Q: A tyrosine on a strand, the only one in the binding site, faces the antibody's light chain. It belongs to the target, a transcription-repair-coupling factor C-terminal domain-containing protein from Planctomycetota.

The target sequence is: MLEDELNDLFGRICPEVQKLLELAEIRILASAAGMRAITLNGNDIVFSLEKDNSKKVIDIFAKAPGKLRIPDPLTAYIRLESKYLEPDTICAVLRKMLRKKG

The starting antibody Fv is: VH: EVQLVESGGGLVQPGGSLRLSCAASGFTFSYLGMNWVRQAPGKGLEWVSYIKYGGNVKYYADSVKGRFTISRDNAKNSLYLQMNSLRAEDTAVYYCARDGTYDGGYITYYGLSYWGQGTLVTVSS VL: DIVMTQSPLSLPVTPGEPASISCRSSQSLQDSNGTHWLDWYLQKPGQSPQLLIYLASKRASGVPDRFSGSGSGTDFTLKISRVEAEDVGVYYCMQDLESPTFGQGTRLEIK

Backbone model:
């Protein structure tokens, strides 16, 4: 959505700006899902939740490509398989995981 | 009351196949990851396999990789272990064990919180 | 694989006395957020294993407060402040930082 608006107004977007737009989309989707922060640590993606997890939040993680760990209701970890560790792949995984089907 | 009931164990020859089942009740099976853990007679515990609650992520111990397949059917509250190319060293009691707990609408994933009673697999000529 | 080493392997204890079981891992079990992925399990005679302690120091539901876990990094300890007859069995530590591996077990017996 945002990328399409910028392309319409200014033409081709350079790779660096496109990366920033992808990260902004992830932030927006994460906030809508009730996630306060997302941190990368080696093979782990750590999600900090704004409030105790719920069925809706758990459903978002169900098809994510990795084992889910929830040491307490405000923290979720996903350890990615090695094939998903490339930065662009991580961003694609996060966008797909955080988008809801209507 | 939480229950995990394993079945399908028995005597099988080396090279044979066997399919274990674990029937779950008393909790929301589709929210919790599941494991198989085995214990050879008189020996310690050995983790065998894990499957995520959504079913798409599976891990195996090196000793069984390529021979065993874990699966689940969330509609039937059932966990399975297909064991092929069985060897004498696979002789053990096989336990299913659930990962974490579901309490009051919140889920935590830590520890093998509940274990079934086990089913014996004997691989012998 | 992460190797888990327990000591002692056999632990005779007088009822009412304390007991201590050590577990050492071949690499740190601490993740980036300070969480230690170390569990303790008890297998009583003739029974399936049961969870006692998770995340190194937290007691599972229904576990008496005479059981406590501690440690960090590679060195972990399970303590029983006053051993009772029902505490007999084999105690296992397990790492869950990666694909799980168990220690060899410590057989606790009443002498």
């Amino acid at each position: 959505m945002l990328e399409d608006e910028l392309n319409d107004l200014f033409g081709r977007i350079c790779p660096e700006v496109q990366k920033l737009l992808e990260l902004a989309e992830i932030r927006i989707l994460a906030s809508a899902a009730g996630m306060r922060a997302i941190t990368l640590n080696g093979n782990d993606i750590v999600f900090s939740l704004e409030k105790d997890n719920s069925k809706k939040v758990i459903d978002i993680f169900a098809k994510a490509p990795g084992k889910l760990r929830i040491p307490d209701p405000l923290t979720a970890y996903i350890r990615l398989e090695s094939k998903y560790l490339e930065p662009d792949t991580i961003c694609a995984v996060l966008r797909k995981m955080l988008r809801k089907k209507g | 009351e939480v229950q995990l009931v394993e079945s399908g164990g028995g005597l099988v020859q080396p090279g044979g196949s066997l399919r274990l089942s674990c029937a779950a009740s008393g909790f929301t099976f589709s929210y919790l990851g599941m494991n198989w853990v085995r214990q050879a007679p008189g020996k310690g515990l050995e983790w065998v396999s894990y499957i995520k609650y959504g079913g798409n992520v599976k891990y195996y111990a090196d000793s069984v990789k390529g021979r065993f397949t874990i699966s689940r059917d969330n509609a039937k509250n059932s966990l399975y272990l297909q064991m092929n190319s069985l060897r004498a060293e696979d002789t053990a009691v096989y336990y299913c064990a659930r990962d974490g707990t579901y309490d009051g609408g919140y889920i935590t994933y830590y520890g093998l919180s509940y274990w079934g009673q086990g089913t014996l697999v004997t691989v012998s000529s | 694989d992460i190797v888990m080493t327990q000591s002692p392997l056999s632990l005779p204890v007088t009822p009412g006395e304390p007991a201590s079981i050590s577990c050492r891992s071949s690499q740190s079990l601490q993740d980036s957020n300070g969480t230690h992925w170390l569990d303790w399990y008890l297998q009583k005679p003739g029974q399936s294993p049961q969870l006692l302690i998770y995340l190194a120091s937290k007691r599972a539901s229904g576990v008496p407060d005479r059981f406590s876990g501690s440690g960090s990094g590679t060195d972990f300890t399970l303590k029983i402040s006053r051993v009772e007859a029902e505490d007999v069995g084999v105690y296992y530590c397990m790492q869950d930082l990666e694909s799980p591996t168990f220690g060899q077990g410590t057989r606790l017996e009443i002498k």

How should I read the variants?

A: Both structures and binding effects are predictions from computer-modelled interfaces, not measurements. Each variant is built on and compared with the reference, the best design so far. Binder residues are marked VH or VL and numbered sequentially along each chain; unmarked residues are the target's.

Q: What comes of VH p.Tyr53Met + p.Tyr106Glu + p.Tyr109Leu? VH Tyr53 touches Leu68 and hydrogen-bonds to the Ile58 and Ala62 backbone, VH Tyr106 meets Asn53, and VH Tyr109 lies along Leu68 to Ile70.

A: This is expected to be a stronger binder and becomes the reference. VH Met53 rests against Ala62 and Leu68, while VH Glu106 reaches Pro73, close to the like-charged Asp52. VH Leu109 keeps a backbone hydrogen bond with Ile70 and adds Ile58. Leucine may fit this hydrophobic patch better, though the edits share the credit.

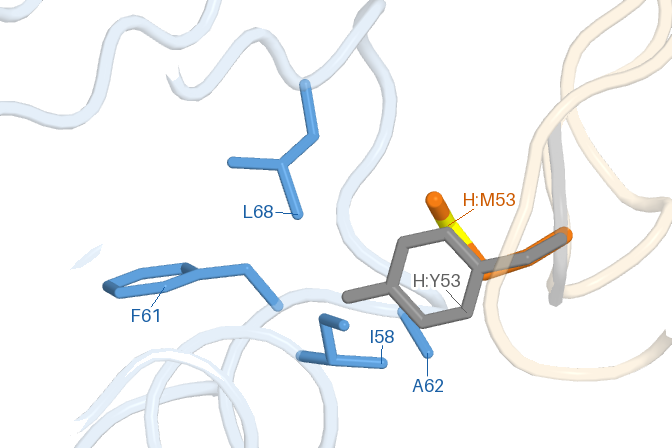
VH p.Tyr53Met, old side chain gray and new orange, with target Ile58, Phe61, Ala62 and Leu68 in blue. Throughout, dashed lines are the polar contacts of just the one model drawn; only those that persist from model to model count as bonds in the text.

Q: And VH p.Leu109Phe, replacing that leucine between helix residue Ile58 and the Leu68 to Ile70 strand?

A: It is predicted to impair binding. Phenylalanine touches the same residues but loses the backbone bond to Ile70, suggesting that a rigid ring fits awkwardly here.

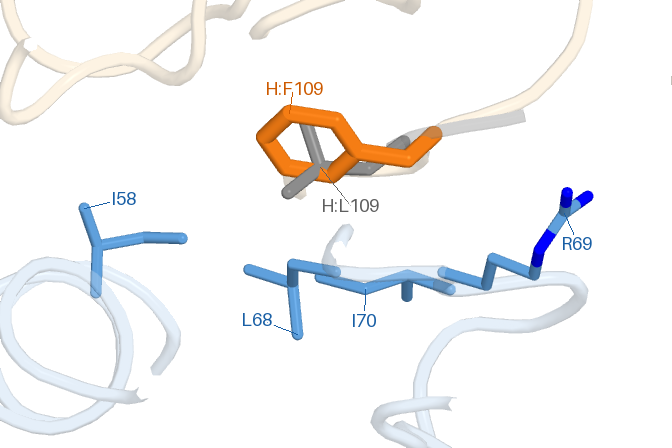
VH p.Leu109Phe beside Ile58, Leu68, Arg69 and Ile70.

Q: What about VH p.Asn56Asp + p.Leu109Phe + VL p.Leu97Val? Besides the strand-binding leucine, this changes VH Asn56, bonded to the Lys63 and Ala64 backbone, and VL Leu97, whose backbone bonds to Arg79.

A: The combination is computed to be strongly unfavorable. VH Asp56 trades its backbone bonds for a salt bridge with Lys63, VL Val97 keeps Arg79, and the Ile70 bond disappears again. The added charge pairing apparently cannot offset the losses.

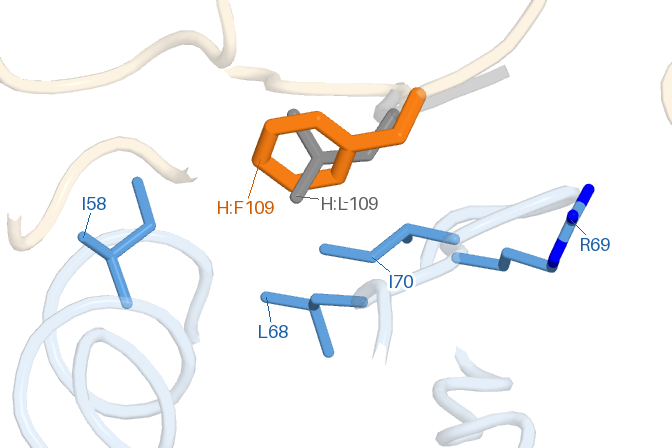
VH p.Leu109Phe with Ile58 and Leu68 to Ile70.

Q: How does VH p.Val57Leu + VL p.Thr35Ile + p.Leu97Gln fare? VH Val57 covers Pro65 and Gly66, VL Thr35 hydrogen-bonds to Tyr77, and VL Leu97 holds Arg79.

A: It is predicted to be tolerated, with no real change, so the reference stays. VH Leu57 contacts Gly66, Lys67 and Glu81, while VL Ile35 only grazes Tyr77. VL Gln97 retains the Arg79 bond, probably because it uses the backbone.

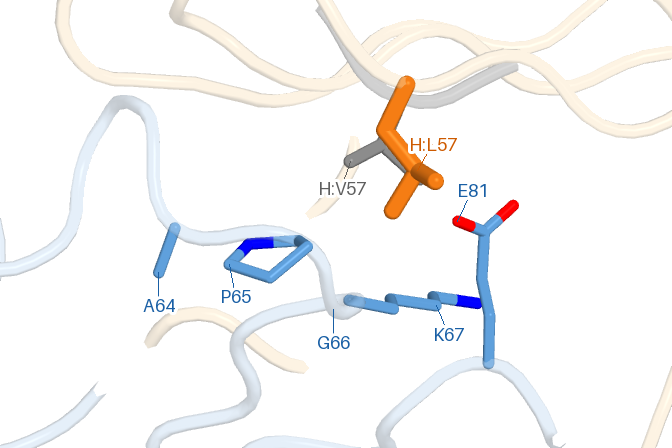
VH p.Val57Leu near Pro65, Gly66, Lys67 and Glu81.

Q: VH Lys52 hydrogen-bonds to the backbone of Phe61, Ala64 and Gly66. What does VH p.Lys52Trp do?

A: This single edit is predicted to be severely damaging, and no reliable bound arrangement emerges. Lysine's slender chain probably delivers its amino group to a cluster of backbone carbonyls, which bulky tryptophan cannot satisfy.

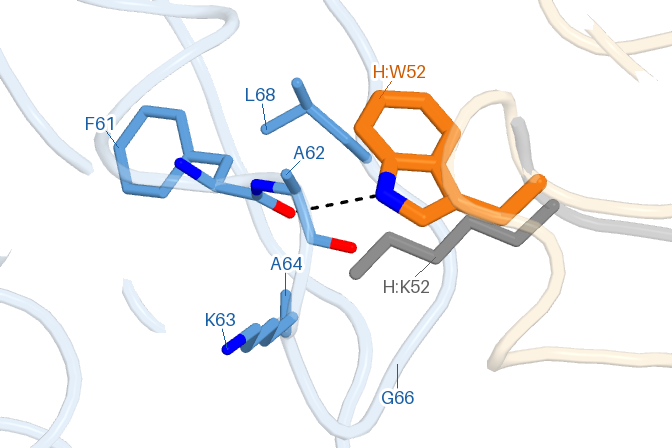
VH p.Lys52Trp beside Phe61, Ala62, Ala64 and Gly66.

Q: What of VH p.Met53Asn + p.Leu109Phe + VL p.Asn33Tyr? Both old VH residues touch Leu68, and VL Asn33 hydrogen-bonds to Tyr77.

A: A much weaker binder is expected. The complex is too uncertain to show new contacts, and only the phenylalanine has been seen alone, where it is already unfavorable.

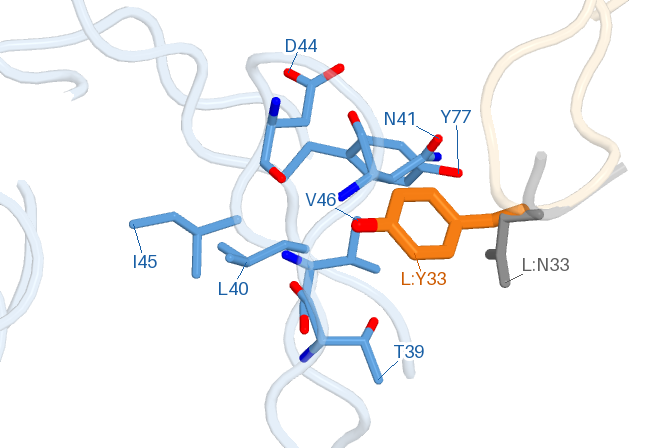
VL p.Asn33Tyr, overlaid on the reference pose, near Asn41, Asp44 and Tyr77.

Q: And VH p.Thr108Leu, where threonine sits against Pro71?

A: That is predicted to improve binding and is carried forward. VH Leu108 lies against Asp72 and Pro73. Its longer nonpolar side chain plausibly covers this proline-bearing loop better.

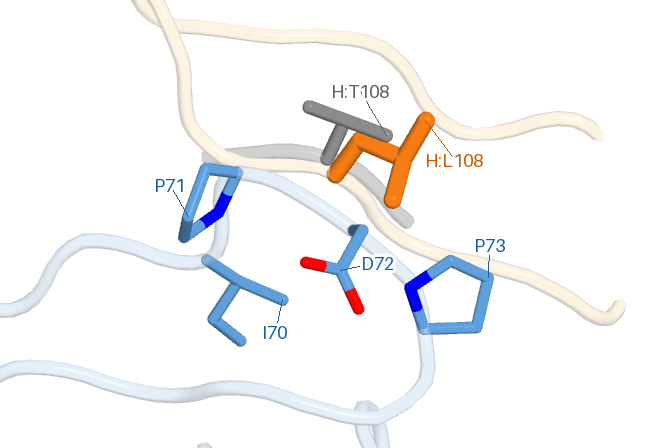
VH p.Thr108Leu beside Pro71, Asp72 and Pro73.

Q: What happens with VH p.Tyr50Phe + p.Asp99Ile + p.Leu108Asp? VH Tyr50 leans on Lys67, VH Asp99 skims Lys67 and Leu68, and VH Leu108 covers Asp72 and Pro73.

A: The result is computed to be highly unfavorable, with no dependable placement on the target. Putting an acid beside Asp72 and removing one near Lys67 could both hurt, but the edits cannot be separated.

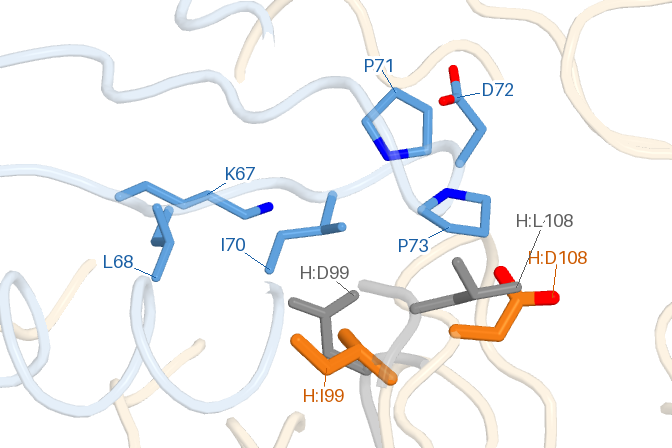
VH p.Asp99Ile + p.Leu108Asp, overlaid on the reference pose, near Lys67, Leu68, Asp72 and Pro73.

Q: How about VH p.Tyr110Val + VL p.Asp31Asn + p.Leu97Gln? VH Tyr110 hardly reaches Ile70, VL Asp31 bonds to Tyr77 but lies near Asp44, and the VL Leu97 backbone here holds Arg69 and Arg79.

A: Together they are predicted to be advantageous, and all enter the reference. VH Val110 meets Pro71, VL Asn31 only brushes Tyr77, and VL Gln97 keeps just Arg79. Elsewhere, VH Tyr31 gains a hydrogen bond to Asp59, and VH Glu106 one to the Ser54 backbone. Covering the proline and easing repulsion from Asp44 may both contribute.

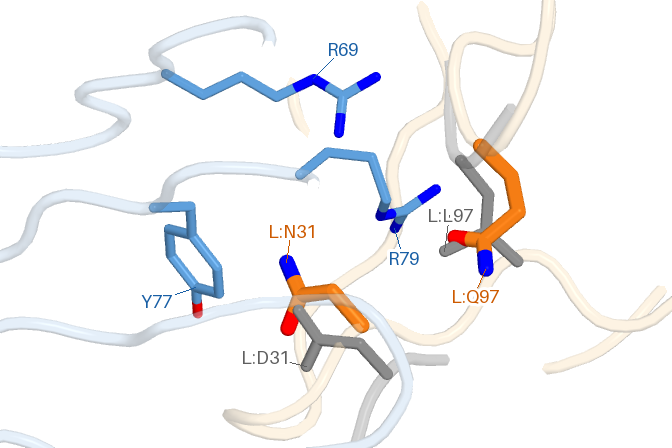
VL p.Asp31Asn + p.Leu97Gln with Arg69, Tyr77 and Arg79.

Q: What follows from VH p.Leu109Pro + VL p.Leu55Val + p.Asp96Arg? VH Leu109 pairs with the Ile70 backbone, VL Leu55 touches Pro71, and VL Asp96 forms salt bridges with Lys67 and Arg69.

A: They are predicted to impair binding greatly, leaving no trustworthy complex. Proline lacks the amide hydrogen used in strand pairing, and arginine would face two positive charges. Either could be responsible.

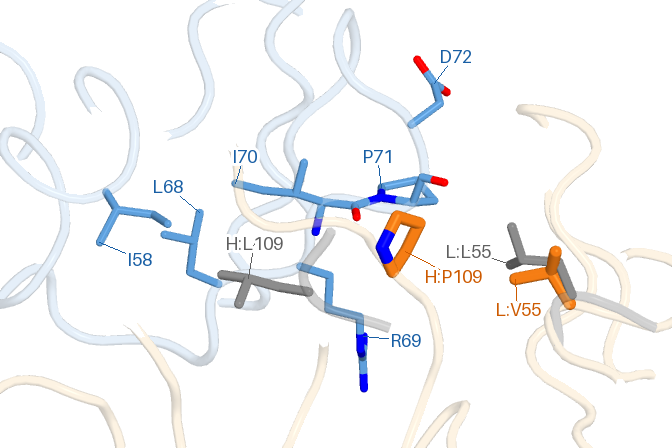
VH p.Leu109Pro + VL p.Leu55Val, overlaid on the reference pose, near Ile58, Ile70 and Pro71.

Q: And VH p.Ile107Thr + VL p.Asn33Ser + p.Asp96Ser? VH Ile107 touches Ile58 and bonds to Ser54 through its backbone, VL Asn33 holds Tyr77, and VL Asp96 has those salt bridges.

A: Binding is computed to be about unchanged, and the reference stands. VH Thr107 hydrogen-bonds to Ser54, VL Ser33 loses the Tyr77 bond, and VL Ser96 keeps only a backbone bond to Arg69. VH Asp99 now pairs with Lys67, which may compensate.

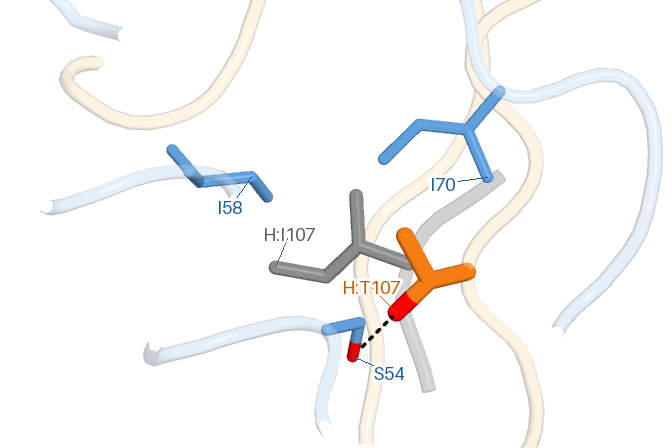
VH p.Ile107Thr beside Ser54, Ile58 and Ile70.

Q: What does VH p.Met53Leu + p.Ile107Tyr + VL p.Leu55Asn give? VH Met53 contacts Ala62 and Leu68, VH Ile107 meets Ser54 and Ile58, and VL Leu55 covers Pro71.

A: This variant is expected to be a weaker binder. VH Leu53 misses Leu68, VH Tyr107 reaches Ile70 but drops the Ser54 bond, and VL Asn55 scarcely meets Pro71. Thinner nonpolar cover is one possible cause.

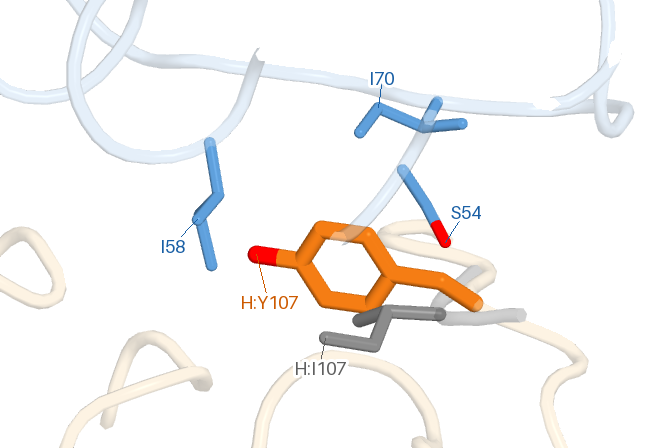
VH p.Ile107Tyr with Ser54, Ile58 and Ile70.

Q: VH Tyr31 rests on Lys55 and Ile58 and bonds to Asp59. What about VH p.Tyr31Gly?

A: The edit is computed to be unfavorable. Glycine makes no lasting contact, and VH Glu106 and VH Ile107 lose their bonds to Ser54. The tyrosine seems to steady the binder against this helix.

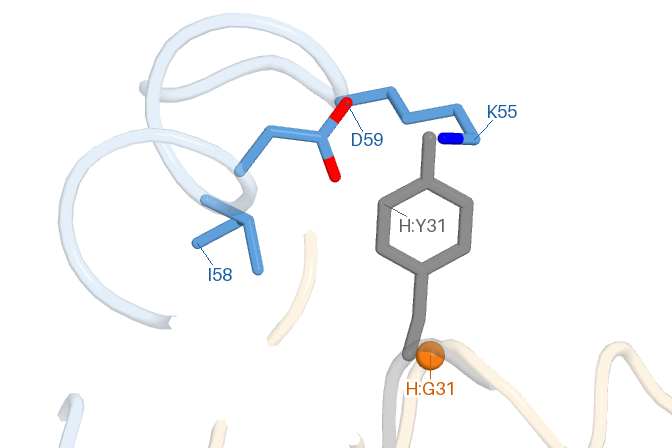
VH p.Tyr31Gly beside Lys55, Ile58 and Asp59.

Q: How does VH p.Asn56His + p.Leu109Tyr + VL p.Asn31Asp compare? VH Asn56 bonds to the Lys63 backbone, VH Leu109 spans Ile58 and the strand, and VL Asn31 brushes Tyr77.

A: It is predicted to be very damaging. VH His56 loses the Lys63 bond, and VH Tyr109 keeps the Ile70 bond but misses Ile58. VL Asp31 engages Tyr77 and Arg79, yet again sits near Asp44. The losses and the repulsion may outweigh those gains.

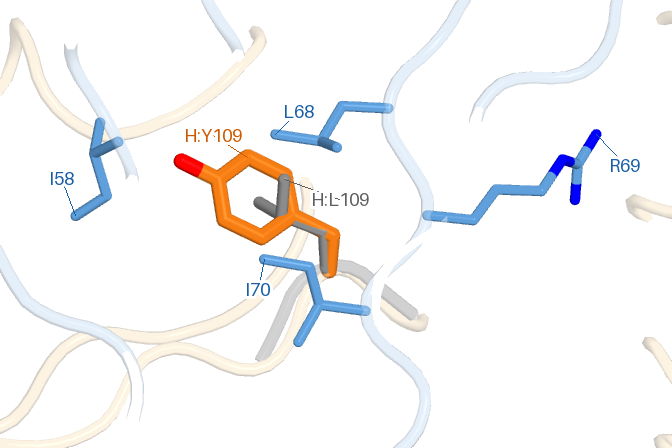
VH p.Leu109Tyr near Ile58, Leu68, Arg69 and Ile70.

Q: And VH p.Glu106Ser + p.Leu109Trp + VL p.Asn31Lys? VH Glu106 touches Asp52 and Pro73 and bonds to Asn53 and Ser54; the other two sit as just described.

A: A far weaker binder is expected. VH Ser106 merely skims Pro73, while VL Lys31 pairs with Asp44. VH Trp109 preserves leucine's contacts, so these reveal no penalty for its ring. Lost hydrogen bonds around Ser54 offer a possible explanation, though no edit is isolated.

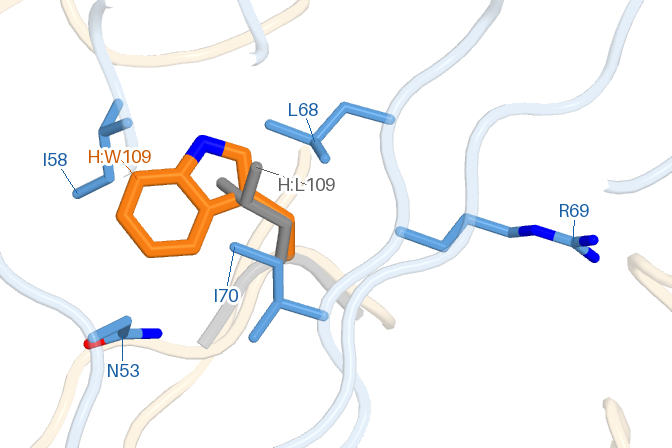
VH p.Leu109Trp with Asn53, Ile58 and Leu68 to Ile70.

Q: Which design comes out best overall?

A: The one carrying VH p.Tyr53Met + p.Tyr106Glu + p.Thr108Leu + p.Tyr109Leu + p.Tyr110Val + VL p.Asp31Asn + p.Leu97Gln. It is expected to be a much stronger binder than the start, with a confidently modelled interface.

Its sequence is: VH: EVQLVESGGGLVQPGGSLRLSCAASGFTFSYLGMNWVRQAPGKGLEWVSYIKMGGNVKYYADSVKGRFTISRDNAKNSLYLQMNSLRAEDTAVYYCARDGTYDGGEILLVGLSYWGQGTLVTVSS VL: DIVMTQSPLSLPVTPGEPASISCRSSQSLQNSNGTHWLDWYLQKPGQSPQLLIYLASKRASGVPDRFSGSGSGTDFTLKISRVEAEDVGVYYCMQDQESPTFGQGTRLEIK

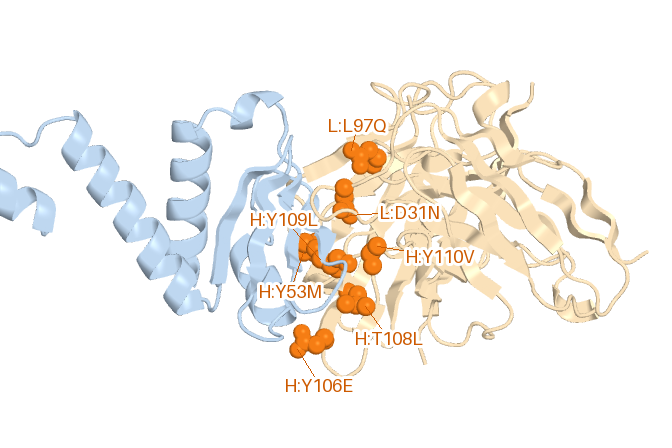
The final complex, target pale blue and binder pale orange, with side chains that differ from the start as orange spheres.

Q: What does this target want from a binder?

A: The predictions favor aliphatic side chains along Leu68 to Pro73: leucine at VH 108, leucine at VH 109 reaching Ile58 while pairing with the Ile70 backbone, and possibly valine at VH 110. They also favor lysine at VH 52 for the backbone from Phe61 to Gly66, and tyrosine at VH 31 against the helix.

Combined edits give less certain support for methionine at VH 53, asparagine at VH 56, glutamate at VH 106 and a neutral residue at VL 31. Individual hydrogen bonds to Tyr77 appear replaceable. The predictions argue against aromatics or proline at VH 109, tryptophan at VH 52 and stripping the side chain from VH 31, and probably against an acid at VH 108 or a positive charge facing Lys67 and Arg69.